Client: Which part of the target does my nanobody cover? The target is a heavy metal transporter from Betaproteobacteria, possibly just one domain of it.

Target sequence: MVTFEVKGMTCGHCAGLITKALKDLDSAAKVTIDIEQHLVSVVPIEATVEELQEAIVEAGYTQMPMV

Starting nanobody: QVQLQESGGGLVMTGGSLRLSCAVSGRIPDNIVMAWFRQAPGKEREFVSGMFWDYGISYSADSVKDRFTISRDKTKNTVYLQMNSLKPEDTAVYYCAALDPTRIFEVDSPEGYDYWGQGTQVTVSS

Predicted complex (target, then binder):
């Protein structure tokens, strides 16, 4: 499981774009959203962490991996 | 509270099409997420397709993404599921579901959805 902080994800629209980008990349991945804390957690099936990061950036958002 | 009512289920031949409707009523949150789930006999409820309502951003299970399309009509407060190229394995009770994303949620898990319709039966025959 990889968790990203996406400070730009402040509403359902942002969450929707990020969800679509991640599910388009890895349709079997488990995606969990916390809008209040600006967190996106992913359990990937096919994608690498780098591919997940790139998908979030391509959707128009900066992200910071959580330690 | 959000209330959901499905319609449009029925019997259809393999290769046919159906459109399900889900009427949404009550106090509808601005950021509501809508989804369709289905449950075949003896199986667990599985995710079909979901939508972030306000901007119509959708996502679908891999097994249906090229055959089923989720959509909505904001003036009628209605979510649709257009099902094409139907197969016998699509036979199930189809549920409309909703969540208010004010808490942590998994986007394709039934446990994340707070509001459910009664279900509508879809039967696909050979």
């Amino acid at each position: 499981m990889v968790t990203f902080e996406v400070k730009g994800m402040t509403c359902g629209h942002c969450a929707g774009l990020i969800t679509k980008a991640l599910k388009d990349l890895d349709s079997a991945a488990k995606v969990t959203i916390d809008i209040e804390q600006h967190l996106v957690s992913v359990v990937p099936i096919e994608a690498t962490v780098e591919e997940l990061q790139e998908a979030i950036v391509e959707a128009g958002y900066t992200q910071m991996p959580m330690v | 509270q959000v209330q959901l009512q499905e319609s449009g289920g029925g019997l259809v031949m393999t290769g046919g099409s159906l459109r399900l409707s889900c009427a949404v009523s009550g106090r509808i949150p601005d950021n509501i997420v809508m989804a369709w789930f289905r449950q075949a006999p003896g199986k667990e409820r599985e995710f079909v397709s979901g939508m972030f309502w306000d901007y119509g951003i959708s996502y679908s299970a891999d097994s249906v993404k090229d055959r089923f399309t989720i959509s909505r009509d904001k003036t009628k407060n209605t979510v649709y599921l257009q099902m094409n190229s139907l197969k016998p394995e699509d036979t199930a009770v189809y549920y409309c579901a909703a969540l208010d994303p004010t808490r942590i949620f998994e986007v394709d898990s039934p446990e994340g959805y707070d509001y459910w319709g009664q279900g509508t039966q879809v039967t696909v025959s050979s």

Consultant: It covers a helix and the strand beside it. Numbering each chain sequentially, the binder's CDR2 lies on the target's helix from His13 to Lys20, while CDR3 reaches Lys23 and follows the strand from Lys30 to Asp34. All structures and binding outcomes here are computational estimates, and none has been measured. Each mutant is compared with the template, meaning the best design so far.

Client: Is T102K bad news for binding?

Consultant: No, the prediction is neutral. Thr102 in CDR3 only grazes the target's Glu36, and lysine finds no lasting partner, so the added positive charge seems to go unused. The template keeps threonine.

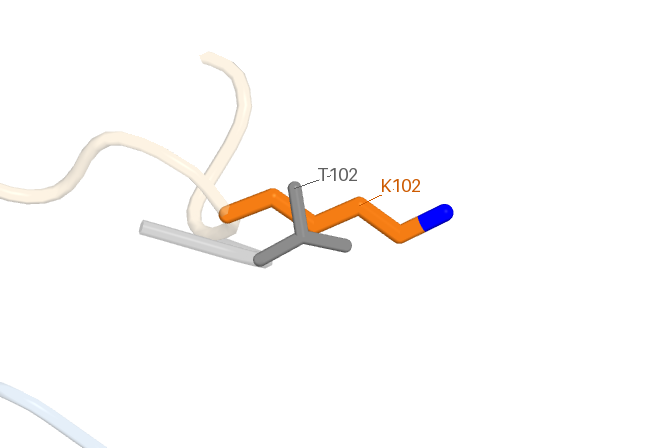
T102K is shown with no target residue near enough to draw; in these close-ups, old side chains are gray, new ones orange and target residues blue. Only one of the repeated predictions is pictured each time, with dashes for its possible hydrogen bonds; the text goes by what most predictions agree on, which may be fewer bonds.

Client: Is F52M/P101V/D108Y a favourable set of changes?

Consultant: No, it is predicted to be unfavourable. In the template, Phe52 of CDR2 rests on the target's Ala15, Gly16 and Thr19, Asp108 of CDR3 forms a salt bridge with target Lys23, and Pro101 has no stable contact. The mutant cannot be placed reliably on the target. Giving up both a flat ring and a charge pair may be responsible, but the changes cannot be separated.

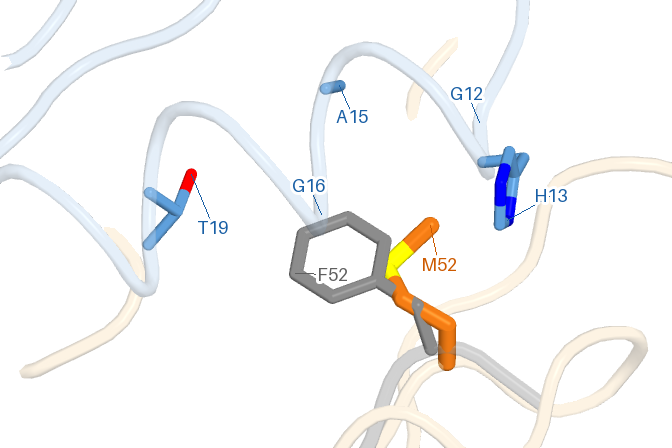
F52M is shown with target Gly12, His13, Ala15, Gly16 and Thr19.

Client: Does I104S hurt binding?

Consultant: No, it helps greatly in the prediction, and this mutant becomes the template. Position 104 in CDR3 sits against the target's Asp34 with either side chain. A small hydroxyl-bearing residue is plausibly a better neighbour for a carboxylate than a bulky hydrocarbon, although no new hydrogen bond appears.

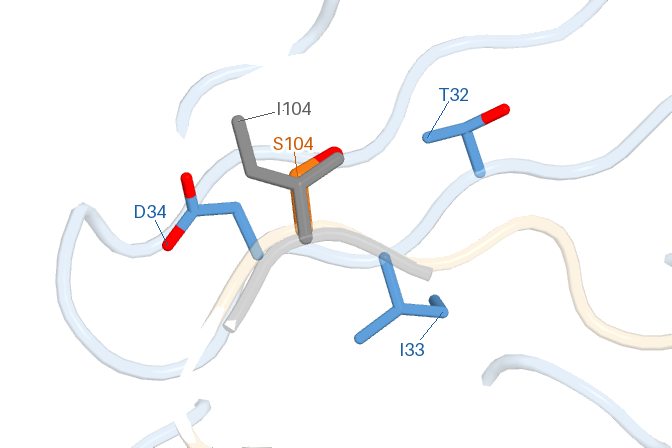
I104S is shown with target Thr32, Ile33 and Asp34.

Client: Is Y59W/R103G a stronger or weaker binder than the template?

Consultant: Weaker, by prediction. Tryptophan at CDR2 position 59 lies on the target's Thr19 and Lys23 as tyrosine does, but the binder's Phe52 loses touch with Thr19. Position 103 in CDR3 only brushes the target's strand as either arginine or glycine. The larger ring may disturb its neighbour, though this pair alone cannot establish that.

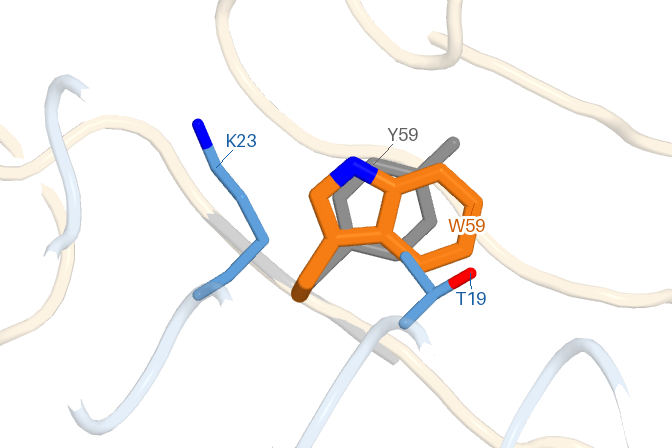
Y59W is shown with target Thr19 and Lys23.

Client: Does I57R/S58A/P101S spell trouble?

Consultant: Yes, predicted binding suffers badly, and no dependable binding pose emerges. In the template, Ile57 of CDR2 covers the target's His13, Gly16, Leu17 and Lys20, Ser58 skims Lys20, and Pro101 now touches target Ile35. Arginine would bring positive charge to a partly greasy patch beside a lysine, and losing proline could loosen CDR3. Either might contribute.

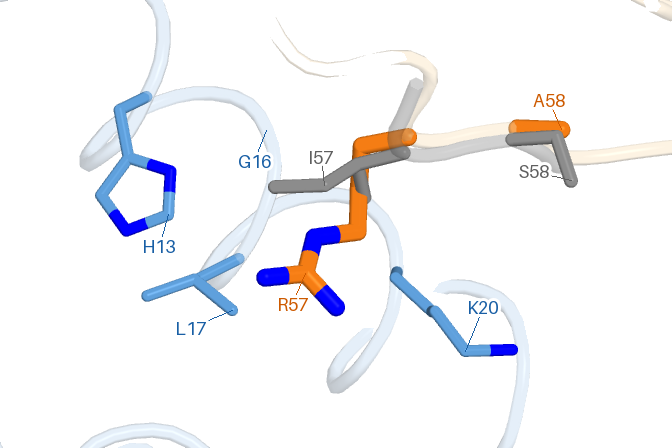
I57R and S58A are shown with target His13, Gly16, Leu17 and Lys20.

Client: Would P101F/V107P count as favourable?

Consultant: No, it is modelled as unfavourable. Phe101 keeps the contact with target Ile35 and adds Gly12, and the binder's Tyr55, Phe105 and Glu106 pick up contacts too. However, Val107 in CDR3 packs against target Thr19 and Val31 and makes a backbone hydrogen bond with Val31, whereas proline retains only Thr19. Proline has no backbone NH to donate, and the broken strand pairing probably outweighs the extra packing.

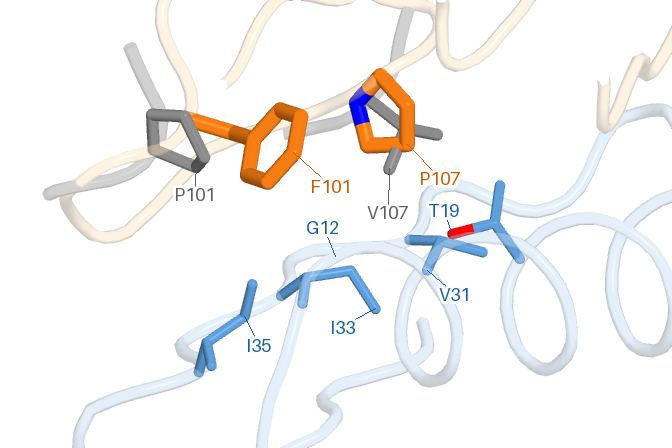
V107P and P101F are shown with target Gly12, Thr19, Val31, Ile33 and Ile35.

Client: Does Y55F do binding any harm?

Consultant: No, predicted binding is essentially unchanged. Either ring at this CDR2 position leans on the target's His13, which suggests that the hydroxyl adds little. Tyrosine stays in the template.

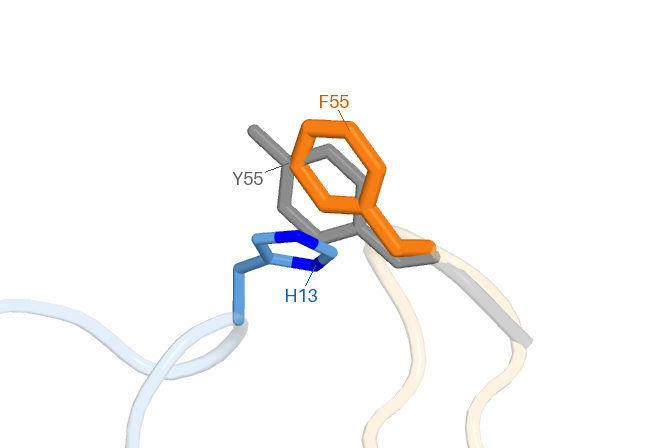
Y55F is shown with target His13.

Client: Does S58T/S104M/E106D come out stronger or weaker?

Consultant: It is predicted to be weaker. Glu106 in CDR3 forms a salt bridge with the target's Lys30, and the shorter aspartate loses it, barely reaching the strand. Met104 adds a contact with target Thr32 but returns hydrophobic bulk to the spot beside Asp34. Thr58, like serine, hardly meets target Lys20, so the CDR3 changes are the likelier causes.

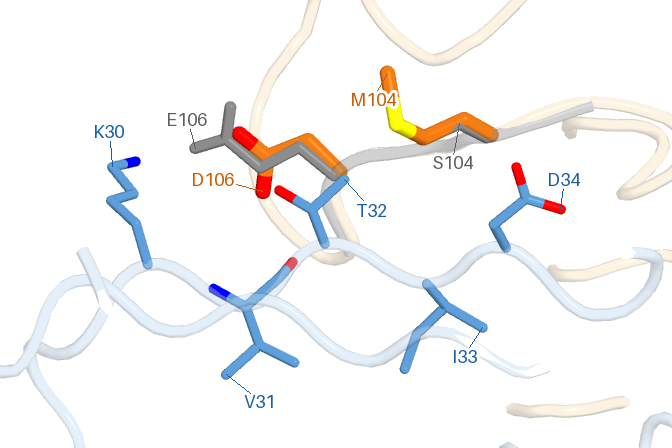
S104M and E106D are shown with target Lys30, Val31, Thr32, Ile33 and Asp34.

Client: Is I57T/Y59W bad news?

Consultant: Yes, binding is expected to suffer. Thr57 still meets the target's Gly16, Leu17 and Lys20 but falls short of His13, and it offers less hydrocarbon than isoleucine. Trp59 keeps target Thr19 and Lys23, while the binder's Phe52 again comes off Thr19. The salt bridge from binder Glu106 to target Lys30 also goes, so several losses could share the blame.

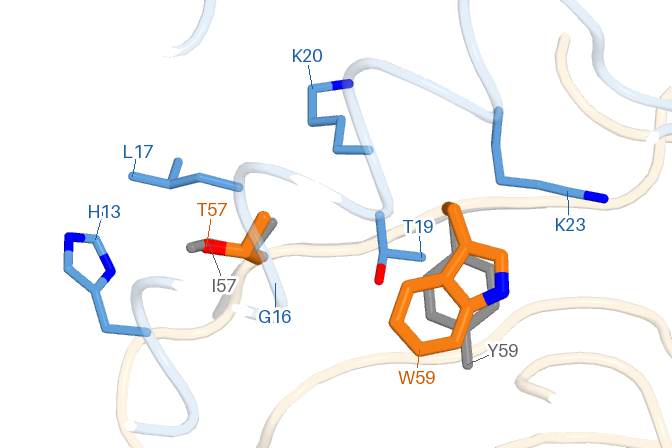
I57T and Y59W are shown with target His13, Gly16, Leu17, Thr19, Lys20 and Lys23.

Client: Are the changes in F52D/Y55V/S58G favourable?

Consultant: No, they are strongly unfavourable in the prediction, which gives no trustworthy pose. The template's Phe52 spans the target's Gly12, Ala15, Gly16 and Thr19, and its Tyr55 covers His13, while Ser58 is marginal. Both rings disappear here, and aspartate would put a charge on a largely nonpolar surface. That plausibly undoes CDR2's hold on the helix.

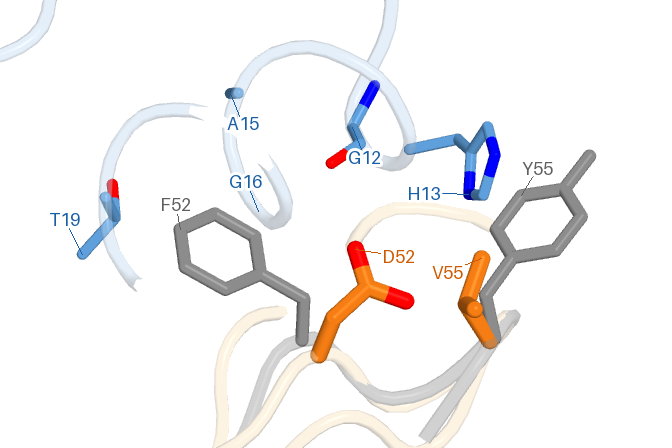
F52D and Y55V are shown with the mutant laid onto the template's pose, beside target Gly12, His13, Ala15, Gly16 and Thr19.

Client: Does N31D/R103G/Y113F hurt?

Consultant: No, it improves predicted binding and becomes the template. In CDR1, Asn31 hydrogen-bonds to the backbone of the target's Gly12, whereas Asp31 simply rests against that residue. Gly103 stays at the fringe of the target's strand, and CDR3 position 113 has no lasting contact before or after. The binder's Tyr55 gains target Gly12, and Phe105 takes over target Ile35 from Pro101. The loops may be settling differently, but no single change can be credited.

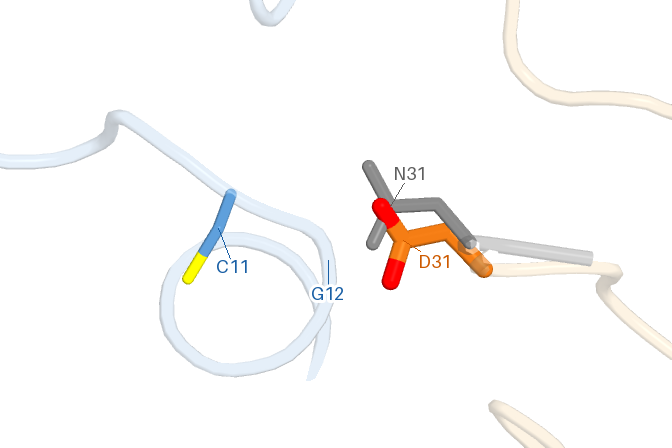
N31D is shown with target Cys11 and Gly12.

Client: Is Y59W alone stronger or weaker than this template?

Consultant: Weaker, according to the model. The indole retains the contacts with target Thr19 and Lys23, but the binder's Phe52 trades Thr19 for Gly12, and Phe105 loses target Ile35. With the change isolated, it is reasonable to infer that tryptophan's bulk unsettles the packing around Thr19.

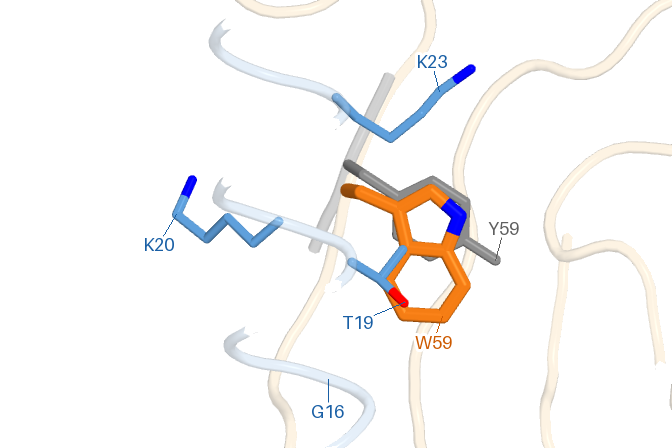
Y59W is shown with target Gly16, Thr19, Lys20 and Lys23.

Client: Is W53Y/D114N a setback for binding?

Consultant: No, predicted binding rises, and both changes join the template. Neither position 53 in CDR2 nor position 114 in CDR3 holds a steady contact with the target, before or after. The binder's Asp31 does gain a hydrogen bond to the backbone of target Gly12. Any benefit therefore looks indirect, and I cannot assign it to either change.

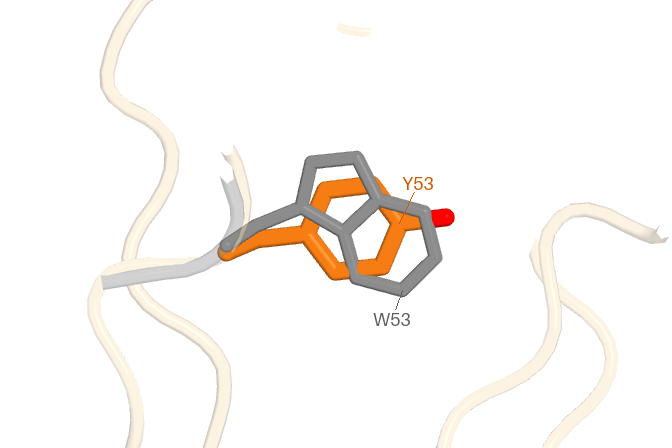
W53Y is shown with no target residue near enough to draw.

Client: Is Y55N/I57Y a favourable pair?

Consultant: No, it is computed to be highly unfavourable. Asn55 hydrogen-bonds to the target's His13, including its backbone, but gives up tyrosine's contact with Gly12. Tyr57 meets target Gly16, Leu17 and Lys20 just as isoleucine does. Elsewhere, the binder's framework Asp62 leaves target Ser27, and Pro101 replaces Phe105 on target Ile35. These shifts do not fully explain so large a drop, but the new hydrogen bonds are evidently not enough to prevent it.

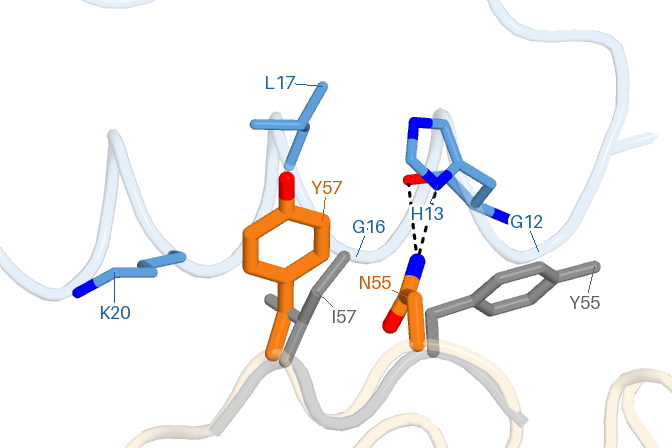
I57Y and Y55N are shown with target Gly12, His13, Gly16, Leu17 and Lys20.

Client: Does F52N/F105Y/E106H damage binding?

Consultant: Yes, the prediction is that it hurts. Asn52 swaps the ring's packing on target Ala15, Gly16 and Thr19 for a hydrogen bond to the Gly12 backbone, and the binder's Tyr55 loses Gly12. Tyr105 preserves the packing and backbone hydrogen bond with target Ile33 but drops Ile35. His106 touches target Thr32 as glutamate does and adds a hydrogen bond to it. Again, polar gains seem a poor exchange for nonpolar packing.

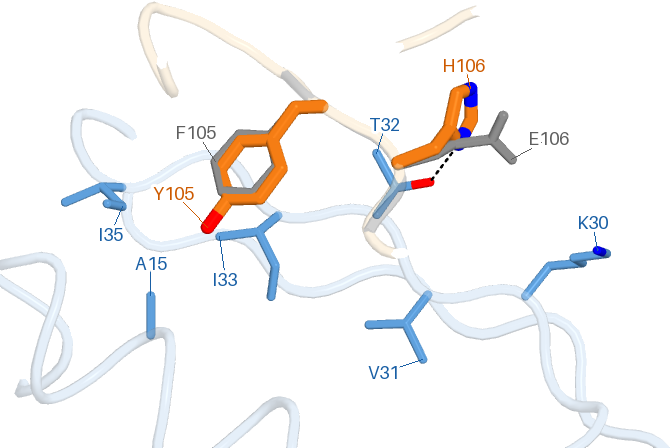
F105Y and E106H are shown with target Ala15, Lys30, Val31, Thr32, Ile33 and Ile35.

Client: On the present template, is Y59W stronger or weaker?

Consultant: It is again predicted to be weaker. Tryptophan touches the same target residues as tyrosine, Thr19 and Lys23, while the binder's Phe52 exchanges Thr19 for Gly12. Phe52 loses Thr19 in every mutant carrying Trp59, which strengthens the case for crowding.

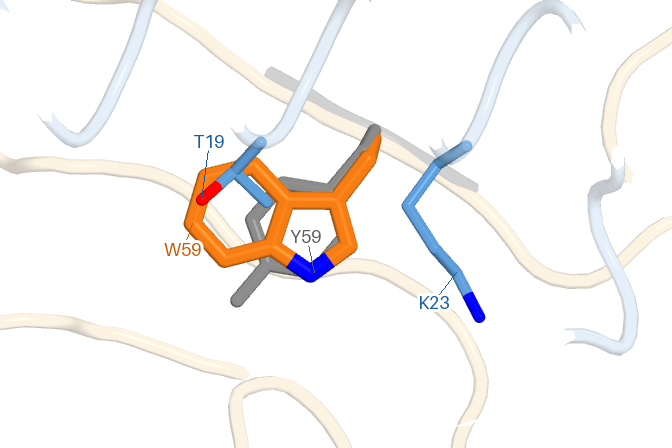
Y59W is shown with target Thr19 and Lys23.

Client: Is V33I/G112S bad news for the binder?

Consultant: No, it is good news: predicted binding rises, and the pair enters the template. Neither the binder's position 33 in CDR1 nor its position 112 in CDR3 has a stable target contact in either form, so the contacts do not explain the gain. Isoleucine might fill space within the nanobody, and serine might stiffen the loop, but that is conjecture.

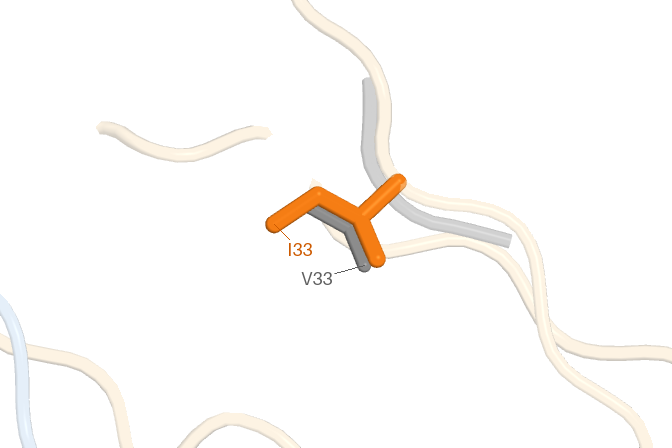
V33I is shown with no target residue near enough to draw.

Client: Would you call S104G/F105W favourable?

Consultant: No, it is unfavourable as modelled. Trp105 keeps the backbone hydrogen bond and packing with target Ile33 and extends to Ile35. Gly104, however, all but loses serine's contact with target Asp34. Glycine may make this stretch too flexible, or the indole may be too large; the pair cannot tell us which.

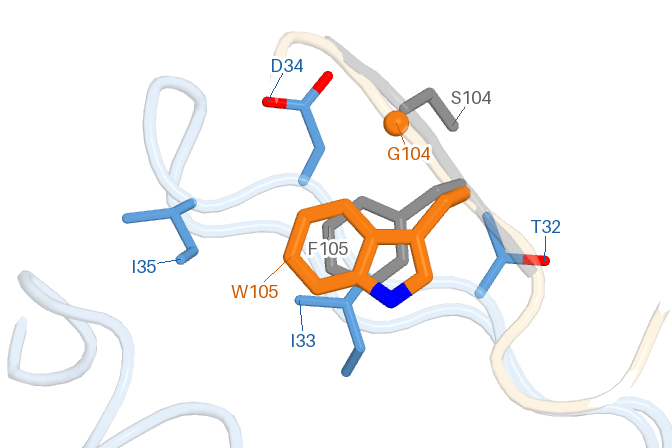
F105W and S104G are shown with target Thr32, Ile33, Asp34 and Ile35.

Client: Does F105L hurt binding?

Consultant: Yes, it lowers predicted binding. Leucine maintains the backbone hydrogen bond with the target's Ile33 but no longer packs against it. The binder's Phe52 and Val107 pick up contact with that residue, while Glu106 loses its salt bridge to target Lys30. Hydrophobicity alone seems insufficient here, and the phenyl ring's shape probably helps seat CDR3.

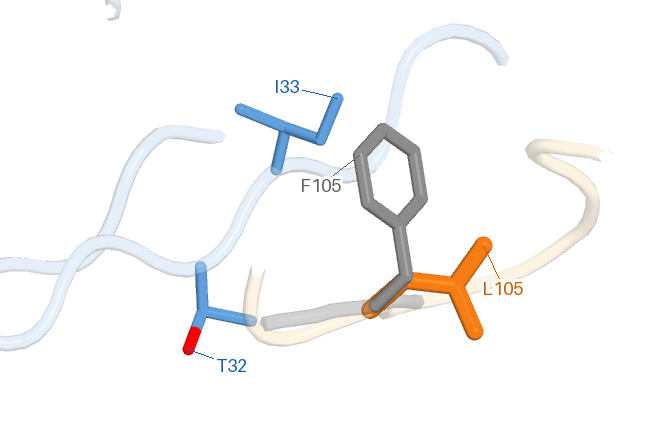
F105L is shown with target Thr32 and Ile33.

Client: Which design is best overall?

Consultant: The template carrying N31D/V33I/W53Y/R103G/I104S/G112S/Y113F/D114N. It is predicted to bind far better than the starting nanobody, and its interface is modelled with confidence.

Final sequence: QVQLQESGGGLVMTGGSLRLSCAVSGRIPDDIIMAWFRQAPGKEREFVSGMFYDYGISYSADSVKDRFTISRDKTKNTVYLQMNSLKPEDTAVYYCAALDPTGSFEVDSPESFNYWGQGTQVTVSS

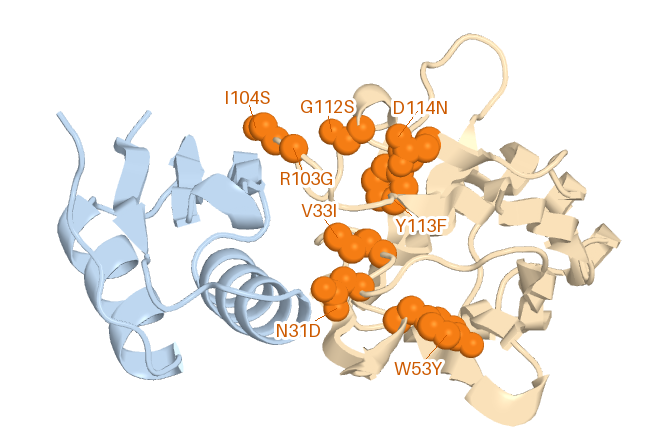
The whole final complex is shown with the target in pale blue, the binder in pale orange and the side chains that differ from the start as orange spheres.

Client: So what does this target want from a binder?

Consultant: On the helix, the predictions favor close, mostly nonpolar packing. That means binder Phe52 over Ala15, Gly16 and Thr19, tyrosine or phenylalanine at 55 against His13, Ile57 by Leu17, and Tyr59 across Thr19 and Lys23. At the edges, binder Asp31 hydrogen-bonds to target Gly12 and binder Asp62 to target Ser27.

Along the strand, they favor backbone pairing and packing from binder Phe105 to target Ile33 and from binder Val107 to target Val31. The binder's Glu106 and Asp108 supply negative charge for the target's Lys30 and Lys23. The clearest single gain is a small, polar serine at binder position 104, beside target Asp34. Changes away from the interface can also help, for reasons that remain unclear.

The predictions argue against tryptophan at binder position 59, leucine at 105 and hydrophobic bulk at 104. Less firmly, because these changes come in combinations, they also disfavor proline at 107, a shorter acid at 106, and polar or charged replacements at 52, 55 and 57.